# An antibody Fv against the GpW protein

A glutamate on a helical stretch of the GpW protein from Betaproteobacteria sat in the middle of the starting interface, where both chains of the antibody Fv reached it. All structures and binding effects described here were inferred by computation, not observed in experiments.

Target: MSAACTANQLQQARARLQAYLAAEVRILESQEYVIGNGGTARRNRRADLESVQAGIKEVRAEIQRLESLAEPRVAYIRPY

Starting design: VH: DVQLQESGPSLVKPSQTLSLTCSVTGDSITRNIWSWIRKFPGNRLEYMGYVNYKGNTGYNPSLKSRISITRDTSKNQYYLDLNSVTTEDTATYYCANYRLRYWGQGTLVTVSA VL: DIVLTQSPATLSVTPGNSVSLSCRASQSVGKFLHWYQQKSHESPRLLIKYRYYLNSGIPSRFSGSGSGTDFTLSINSVETEDFGMYFCQQSRKNPYTFGGGTKLEIK

Modelled complex:
């Protein structure tokens, strides 16, 4: 795999990670908002959250794999 | 940009009603859920309750017979009324948004005979 | 009510060293655990939301971990402006509740 191909895959994986992290916060915020509005909750939001969290794990593992293939100077950017 | 400011008396006698106002600037109170929190001597924090964007309220069960939270959308203010106070209600009172990101500076209310 | 128990009550640290503060919930709060700092004569300041997420403007030396009932706030290389009270807060169930706090003081 070429260095340019690995760098492109890292950029795509990091973008996906940011999208998943933003989605997780949004789902958690919406669950709090429903509680404050007197208890109407979307019953399937738990499945959405579990799916997003699984995606986060998969993308972090992919980033770590791609970083191990790249030069040592390629920094791993943590979401927090 | 959102700012909250508490106002009201700093001294209240036992058995009276403690009444506080929170003035909100930088956002309309109809677009958020707004809270009251208090901090007792000794650093214990207690969430008192909220009023939501429809005007519905939720109260801490420990206070529900004594607490009322209301709002005036034309003044962009919301209010705390706590009835039948005792010296145990002496605390610093804060207004804040629902996610507790924006807090007022706090106002100390002493309940003393 | 969900009880949040923070330990230790007081933590003395030399600037430059790292610390961890504990918060334990009496029942699972899932991901709905937040951390606040309060300095003398100031209002509480949100540090970390939903266990992990730094609030805007919070230095990266702060981090959070844990899930369910056991949570940790970590401060890497404590600075003098970090001393004060630290509280955990849950938003899983009404009423929201706070921990009793940990006082971080400079040794």
């Amino acid at each position: 795999m070429s260095a340019a191909c690995t760098a492109n895959q890292l950029q795509q994986a990091r973008a996906r990670l940011q999208a998943y992290l933003a989605a997780e916060v949004r789902i958690l915020e919406s669950q709090e908002y429903v509680i404050g509005n007197g208890g109407t909750a979307r019953r399937n939001r738990r499945a959405d959250l579990e799916s997003v969290q699984a995606g986060i794990k998969e993308v972090r593992a992919e980033i770590q794999r791609l970083e191990s293939l790249a030069e040592p100077r390629v920094a791993y950017i943590r979401p927090y | 940009d959102v700012q909250l400011q508490e106002s009201g008396p700093s001294l209240v006698k036992p058995s009276q009603t403690l009444s506080l106002t929170c003035s909100v600037t930088g956002d309309s109170i109809t677009r958020n859920i707004w809270s009251w929190i208090r901090k007792f001597p000794g650093n214990r924090l207690e969430y008192m309750g909220y009023v939501n964007y429809k005007g519905n309220t939720g109260y801490n069960p420990s206070l529900k017979s004594r607490i009322s939270i209301t709002r005036d959308t034309s003044k962009n203010q919301y209010y705390l009324d706590l009835n039948s106070v005792t010296t145990e209600d002496t605390a610093t009172y804060y207004c804040a948004n629902y996610r507790l990101r924006y807090w007022g500076q706090g106002t100390l209310v002493t309940v003393s005979a | 009510d969900i009880v949040l128990t923070q330990s230790p009550a007081t933590l003395s640290v030399t600037p430059g060293n790292s610390v961890s503060l504990s918060c334990r919930a009496s029942q699972s709060v899932g991901k709905f655990l937040h951390w606040y700092q309060q300095k003398s004569h100031e209002s509480p300041r949100l540090l970390i939301k939903y266990r992990y997420y730094l609030n805007s403007g919070i230095p990266s030396r702060f981090s959070g971990s844990g899930s369910g009932t056991d949570f940790t706030l970590s401060i890497n290389s404590v600075e003098t402006e970090d001393f004060g009270m630290y509280f955990c807060q849950q938003s899983r169930k009404n009423p929201y509740t706070f921990g009793g706090g940990t006082k971080l003081e400079i040794k």

Antibody residues are labelled VH or VL and numbered sequentially along each chain, not by an antibody scheme. Residues without a chain label belong to the target, whose central glutamate was E32. Each candidate was made from the running best and compared with it.

## VH G58N and VH R99I

The first candidate combined VH G58N and VH R99I, and computed binding went down. VH G58, in CDR-H2, had made no regular contact. VH R99, in CDR-H3, had formed a salt bridge with E32, lain against E29 and hydrogen-bonded to its backbone. Isoleucine can make neither polar interaction, a possible cause, but the candidate had no reliable pose and the two mutations could not be separated.

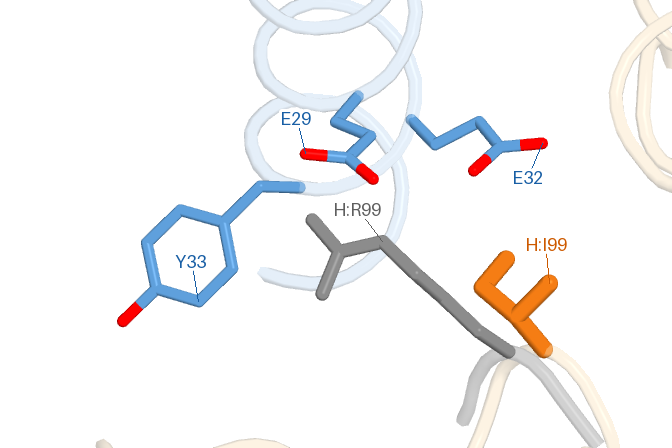
VH R99I overlaid on the earlier pose near E29, E32 and Y33, with the old side chain gray, the new one orange and target residues blue. Here and below, any dashes link polar atoms that lie close in one sampled model; a bond that most other predictions lack is treated as absent in the text.

## VH R99K and VL Y53R

Together, VH R99K and VL Y53R were computed to be unfavorable. Lysine preserved the charge at VH 99. In CDR-L2, arginine replaced a ring that had covered L21, E24 and V25 and hydrogen-bonded to E24. Charge alone may not have been enough for this partly nonpolar surface, although the pose was too uncertain to tell.

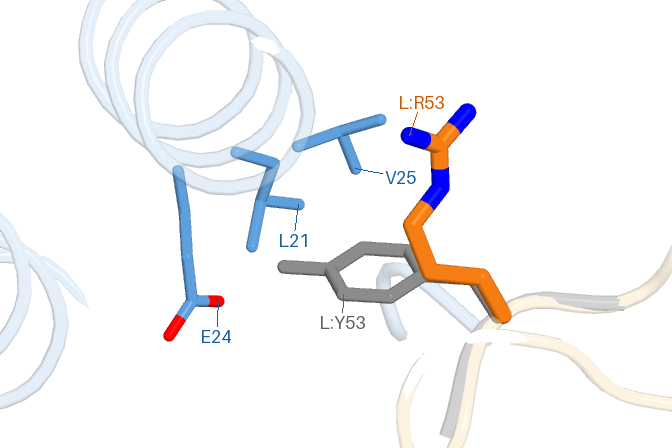
VL Y53R overlaid on the earlier pose near L21, E24 and V25.

## VL Y53H

With VL Y53H alone, computed binding went up. Histidine kept the tyrosine's contacts with L21, E24 and V25, including the hydrogen bond to E24, and neighboring VL Y52 gained its own bond to E24. The smaller polar ring may have let both side chains reach that glutamate. VH N52 lost a hydrogen bond to N37 and VH Y98 lost its packing on G36, but this candidate became the running best.

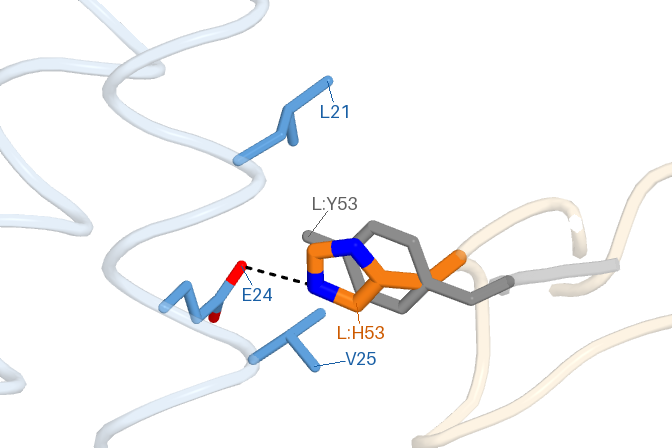
VL Y53H beside L21, E24 and V25.

## VL R92V

Computed binding held about level after VL R92V. This CDR-L3 arginine had no consistent target contact, and valine only grazed I35, while VL K31 picked up a contact with Q53. The position seemed peripheral, and the mutation was not kept.

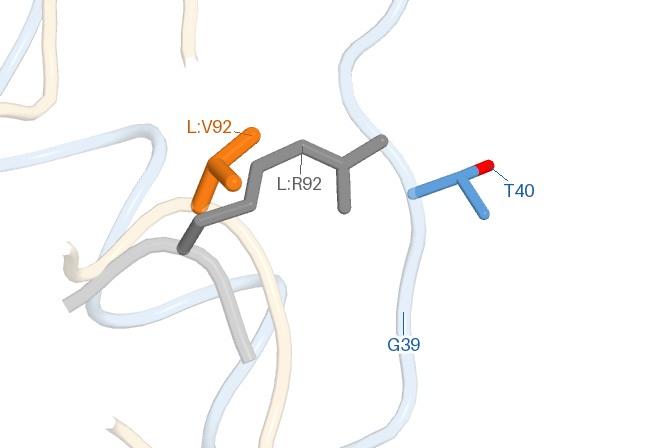
VL R92V near G39 and T40.

## VH R99A and VL N94G

Pairing VH R99A with VL N94G sent computed binding sharply down. Alanine removed both the charge and most of the bulk that VH R99 had presented to E29 and E32. VL N94, in CDR-L3, had not been a regular contact, but glycine could have loosened its loop. Without a dependable pose, both explanations stayed tentative.

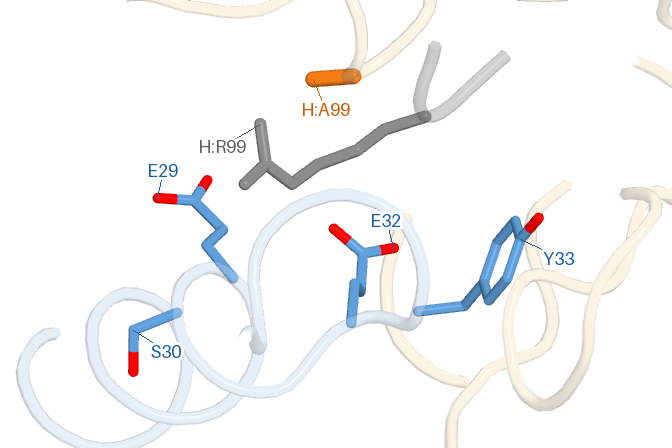
VH R99A near E29, S30, E32 and Y33.

## VH R99L and VL Y96K

The combination of VH R99L and VL Y96K was computed to be favorable. Leucine gave up the arginine's polar interactions and lay against E29, E32 and Y33. In CDR-L3, where VL Y96 had made no lasting contact, lysine took over the salt bridge with E32.

VH I33 and VH Y98 gained packing on G36, and VH Y98 on E32, while VL F32 and VL Y50 lost packing on E32. The pair appeared to divide the work, one supplying nonpolar surface and the other charge, though neither was tested alone. Both were carried forward.

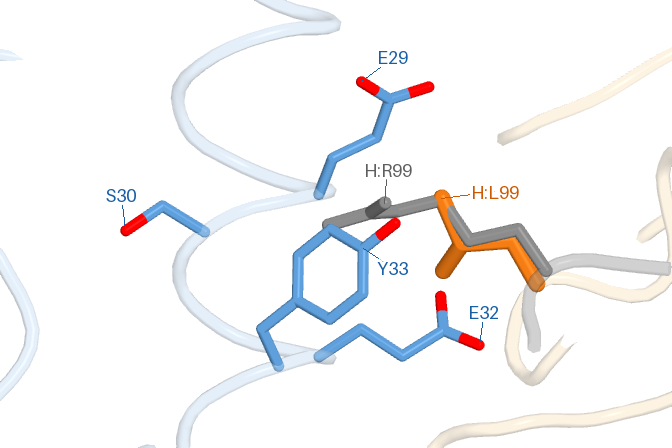
VH R99L near E29, S30, E32 and Y33.

## VL F32H and VL H53K

Computed binding went down steeply with VL F32H and VL H53K. VL F32, in CDR-L1, had rested on L28, and histidine offered that leucine a more polar partner. Lysine removed the ring that had spanned L21, E24 and V25. Either could have weakened nonpolar packing, but no trustworthy pose emerged.

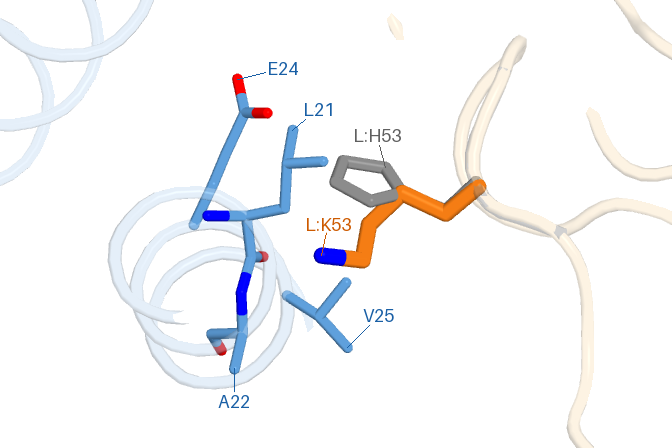
VL H53K overlaid on the earlier pose near L21, A22, E24 and V25.

## VH Y50L and VL H53Q

A candidate carrying VH Y50L and VL H53Q was computed to be strongly unfavorable. VH Y50, in CDR-H2, had lain on G36 and hydrogen-bonded to its backbone, a bond that a leucine side chain cannot make. Glutamine could in principle still bond to E24, but lacked the histidine's flat ring. The pose was uncertain, leaving each mutation's share of the loss unknown.

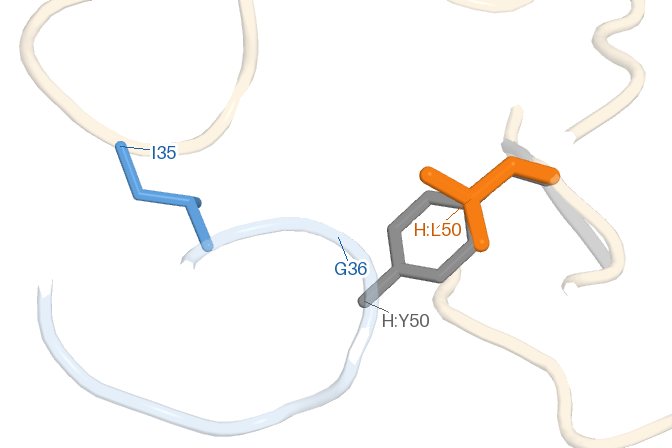
VH Y50L overlaid on the earlier pose near I35 and G36.

## VL Y50I

On its own, VL Y50I drove computed binding far down. This CDR-L2 tyrosine had covered V25, L28 and E29 and hydrogen-bonded to E32. Isoleucine kept only V25 and L28, and VL K31 lost its contact with L28.

VL K49 gained a contact with E29 and a salt bridge with E32, and VL Y52 reached L21, but these did not compensate. The position probably needed the tyrosine's reach and hydroxyl as well as nonpolar bulk.

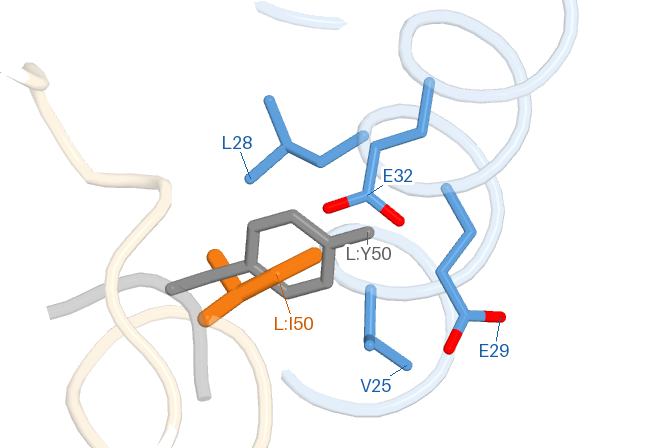
VL Y50I near V25, L28, E29 and E32.

## VH Y50W and VH L99N

When VH Y50W was joined by VH L99N, computed binding went down. Tryptophan lay against G36 and N37 but lacked the backbone hydrogen bond to G36. Asparagine only brushed E29, E32 and Y33, where leucine had fitted closely.

VL F32 regained E32, but VH I33 lost packing on G36, VH Y53 on N37 and VL Y50 on V25. The missing bond and the looser fit were both plausible causes.

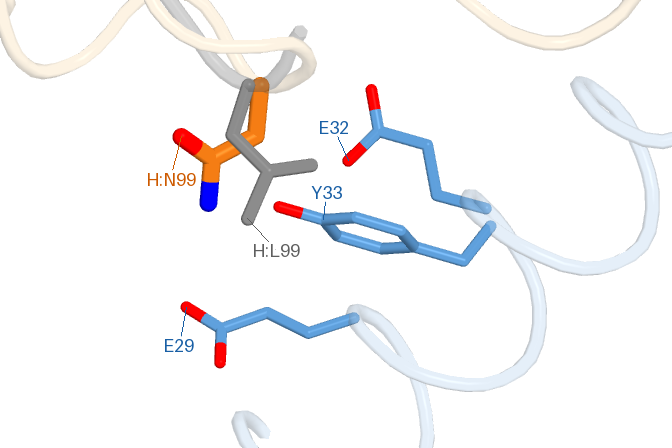
VH L99N near E29, E32 and Y33.

## VL Y50L and VL S91H

VL Y50L with VL S91H was computed to be highly unfavorable. Like isoleucine before it, leucine held V25 and L28 but lost E29 and the hydrogen bond to E32. In CDR-L3, histidine touched E32 and I35 without reproducing the serine's bond to E32. VH I33 also lost packing on G36, and VH Y53 on N37. Taking two hydroxyl partners from an enclosed carboxylate was likely costly.

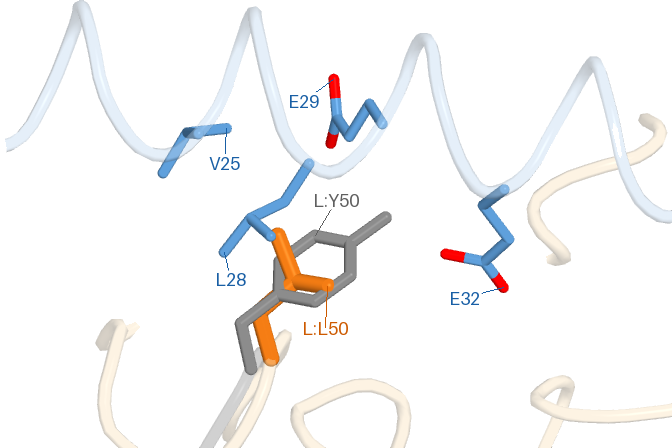
VL Y50L near V25, L28, E29 and E32.

## VH Y98V and VL F32N

A large drop in computed binding followed VH Y98V and VL F32N. VH Y98, in CDR-H3, had stretched across E32, Y33 and G36 and bonded to the G36 backbone, while VL F32 had covered L28. Replacing both rings with short side chains presumably left gaps, though there was no reliable pose in which to check.

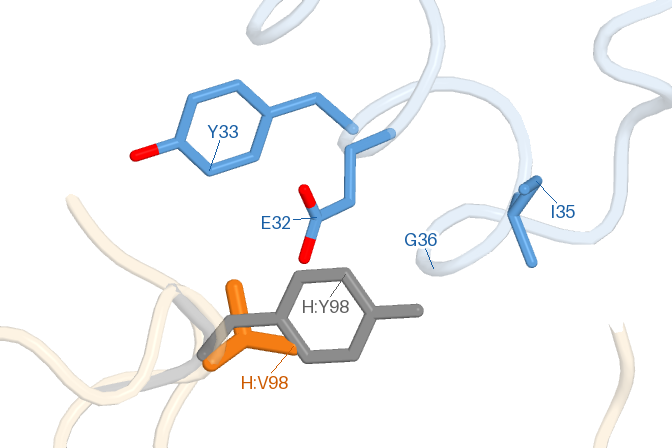
VH Y98V overlaid on the earlier pose near E32, Y33, I35 and G36.

## VL H53K and VL N94D

VL H53K returned alongside VL N94D, and computed binding went down by a wide margin. Lysine again replaced the ring over L21, E24 and V25. Aspartate put a negative charge where VL N94 had been lightly touching nonpolar I35. The pose was unresolved. Both candidates with VL K53 had now fared badly, but each carried a second mutation.

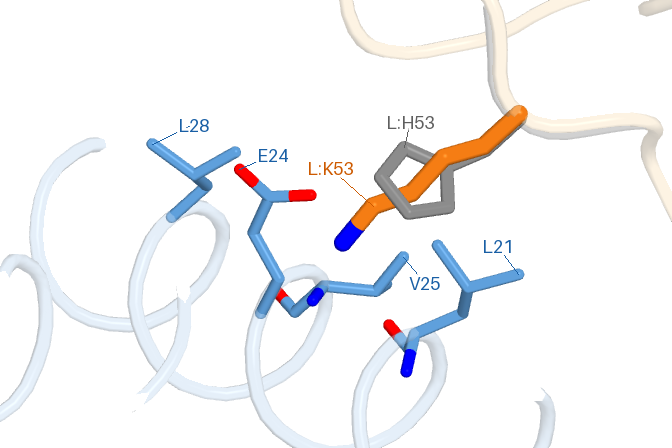
VL H53K overlaid on the earlier pose near L21, E24, V25 and L28.

## VH L99E and VL K96Y

Introducing VH L99E and VL K96Y was computed to be very unfavorable. Glutamate replaced the leucine that had lain against E29, E32 and Y33, and restoring tyrosine at VL 96 removed the salt bridge with E32. Repulsion between acidic side chains, with the balancing lysine gone, was a reasonable inference, but no credible pose supported it.

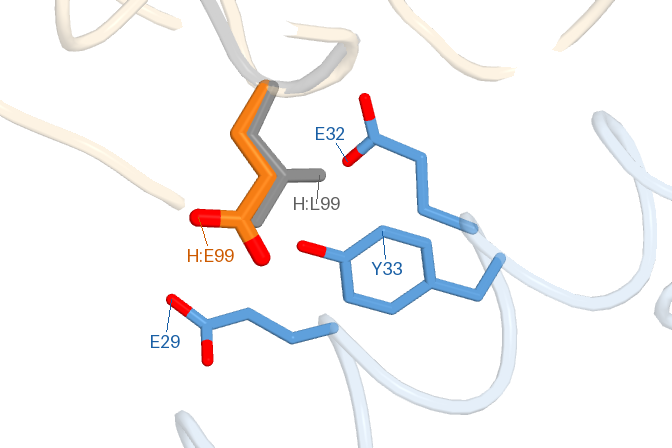
VH L99E overlaid on the earlier pose near E29, E32 and Y33.

## VH Y98F and VL N94L

With VH Y98F and VL N94L, computed binding went up. Phenylalanine kept the packing on E32, Y33 and G36 while giving up the hydrogen bond to the G36 backbone, so the hydroxyl appeared dispensable. Leucine turned the asparagine's glancing contact with I35 into close nonpolar packing. That may have supplied the gain, although the mutations were only tested together. Both entered the running best.

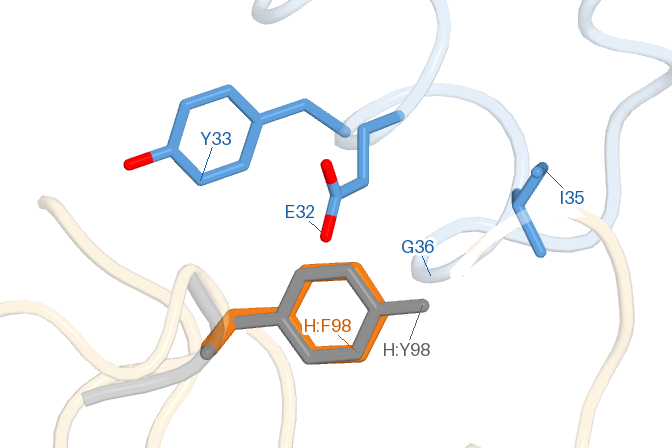
VH Y98F near E32, Y33, I35 and G36.

## VL Y50I and VL R92L

Combining VL Y50I with VL R92L brought computed binding a long way down. Isoleucine again kept V25 and L28 while losing E29 and the bond to E32, and VL F32 lost contact with Q31. In the running best, VL R92 had lain against the like-charged R42. Leucine removed that pairing but scarcely reached I35. Since VL Y50I had caused a large loss alone, it was the likelier cause.

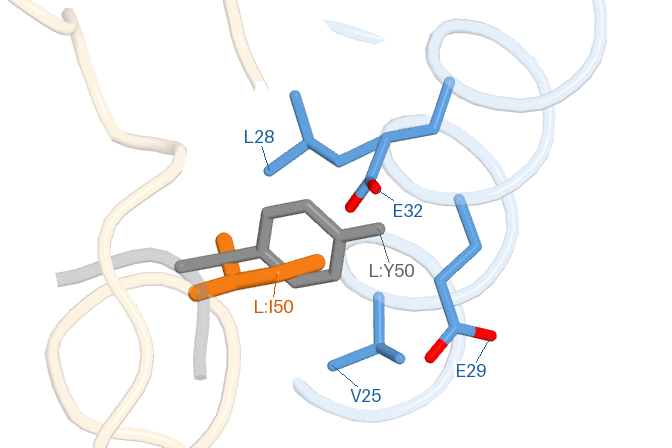
VL Y50I near V25, L28, E29 and E32.

## VH Y53P and VL K31L

VH Y53P together with VL K31L was computed to be favorable. In CDR-H2, proline only skimmed N37, where tyrosine had packed and hydrogen-bonded. In CDR-L1, leucine kept the lysine's contact with L28 but dropped its salt bridge with E24. Hydrogen bonds from VH N32 to Y33 and from VH N52 to N37 also disappeared.

In exchange, VL F32 and VL Y50 packed on E32 again, and VL Y50 bonded to the E29 backbone. A closer fit at the center may have outweighed the losses at the edges, though the contacts did not fully explain the result. Both mutations were kept.

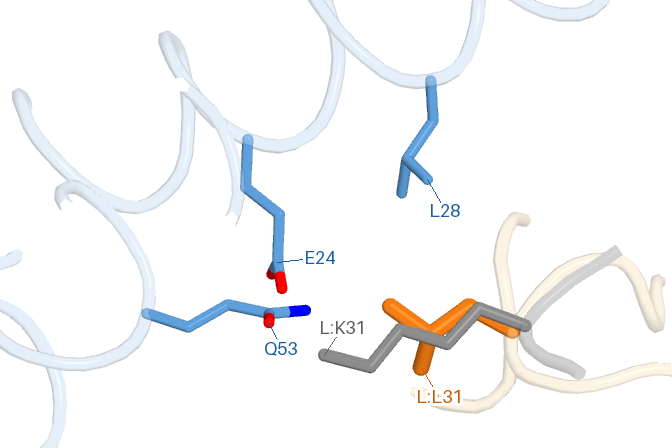
VL K31L near E24, L28 and Q53.

## The final design

That candidate was the best overall, with a confidently predicted interface and computed binding far above the start. It carried Y53P, Y98F and R99L in VH, and K31L, Y53H, N94L and Y96K in VL.

Final design: VH: DVQLQESGPSLVKPSQTLSLTCSVTGDSITRNIWSWIRKFPGNRLEYMGYVNPKGNTGYNPSLKSRISITRDTSKNQYYLDLNSVTTEDTATYYCANFLLRYWGQGTLVTVSA VL: DIVLTQSPATLSVTPGNSVSLSCRASQSVGLFLHWYQQKSHESPRLLIKYRYHLNSGIPSRFSGSGSGTDFTLSINSVETEDFGMYFCQQSRKLPKTFGGGTKLEIK

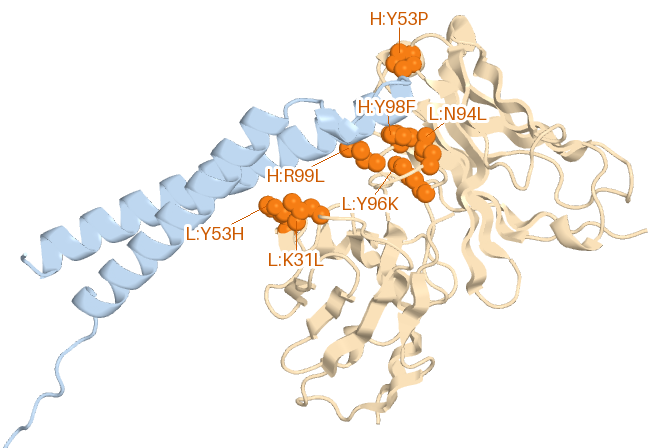
The final complex, with the target pale blue, the binder pale orange and side chains that differ from the start as orange spheres.

## What the predictions favored

The predictions favored surrounding E32 with hydroxyls from VL Y50 and VL S91 and a positive charge from VL K96, with VH F98 and VH L99 packed against E32 and Y33. VL Y50 had the clearest support, since every aliphatic replacement came with a large computed loss.

Along L21, E24 and V25, the preferred residue was a small hydrogen-bonding ring, VL H53, assisted by VL Y52. Nonpolar partners suited the target's other aliphatic residues, with VL L31 and VL F32 on L28 and VL L94 on I35. At G36, the better designs kept VH Y50 and its backbone hydrogen bond.

Beyond preserving VL Y50, the predictions argued against flexible side chains at VL 53, small or acidic ones at VH 99, and loss of the aromatic rings at VH 98 and VL 32. Those cautions were less certain, because they came from paired mutations, mostly without reliable poses.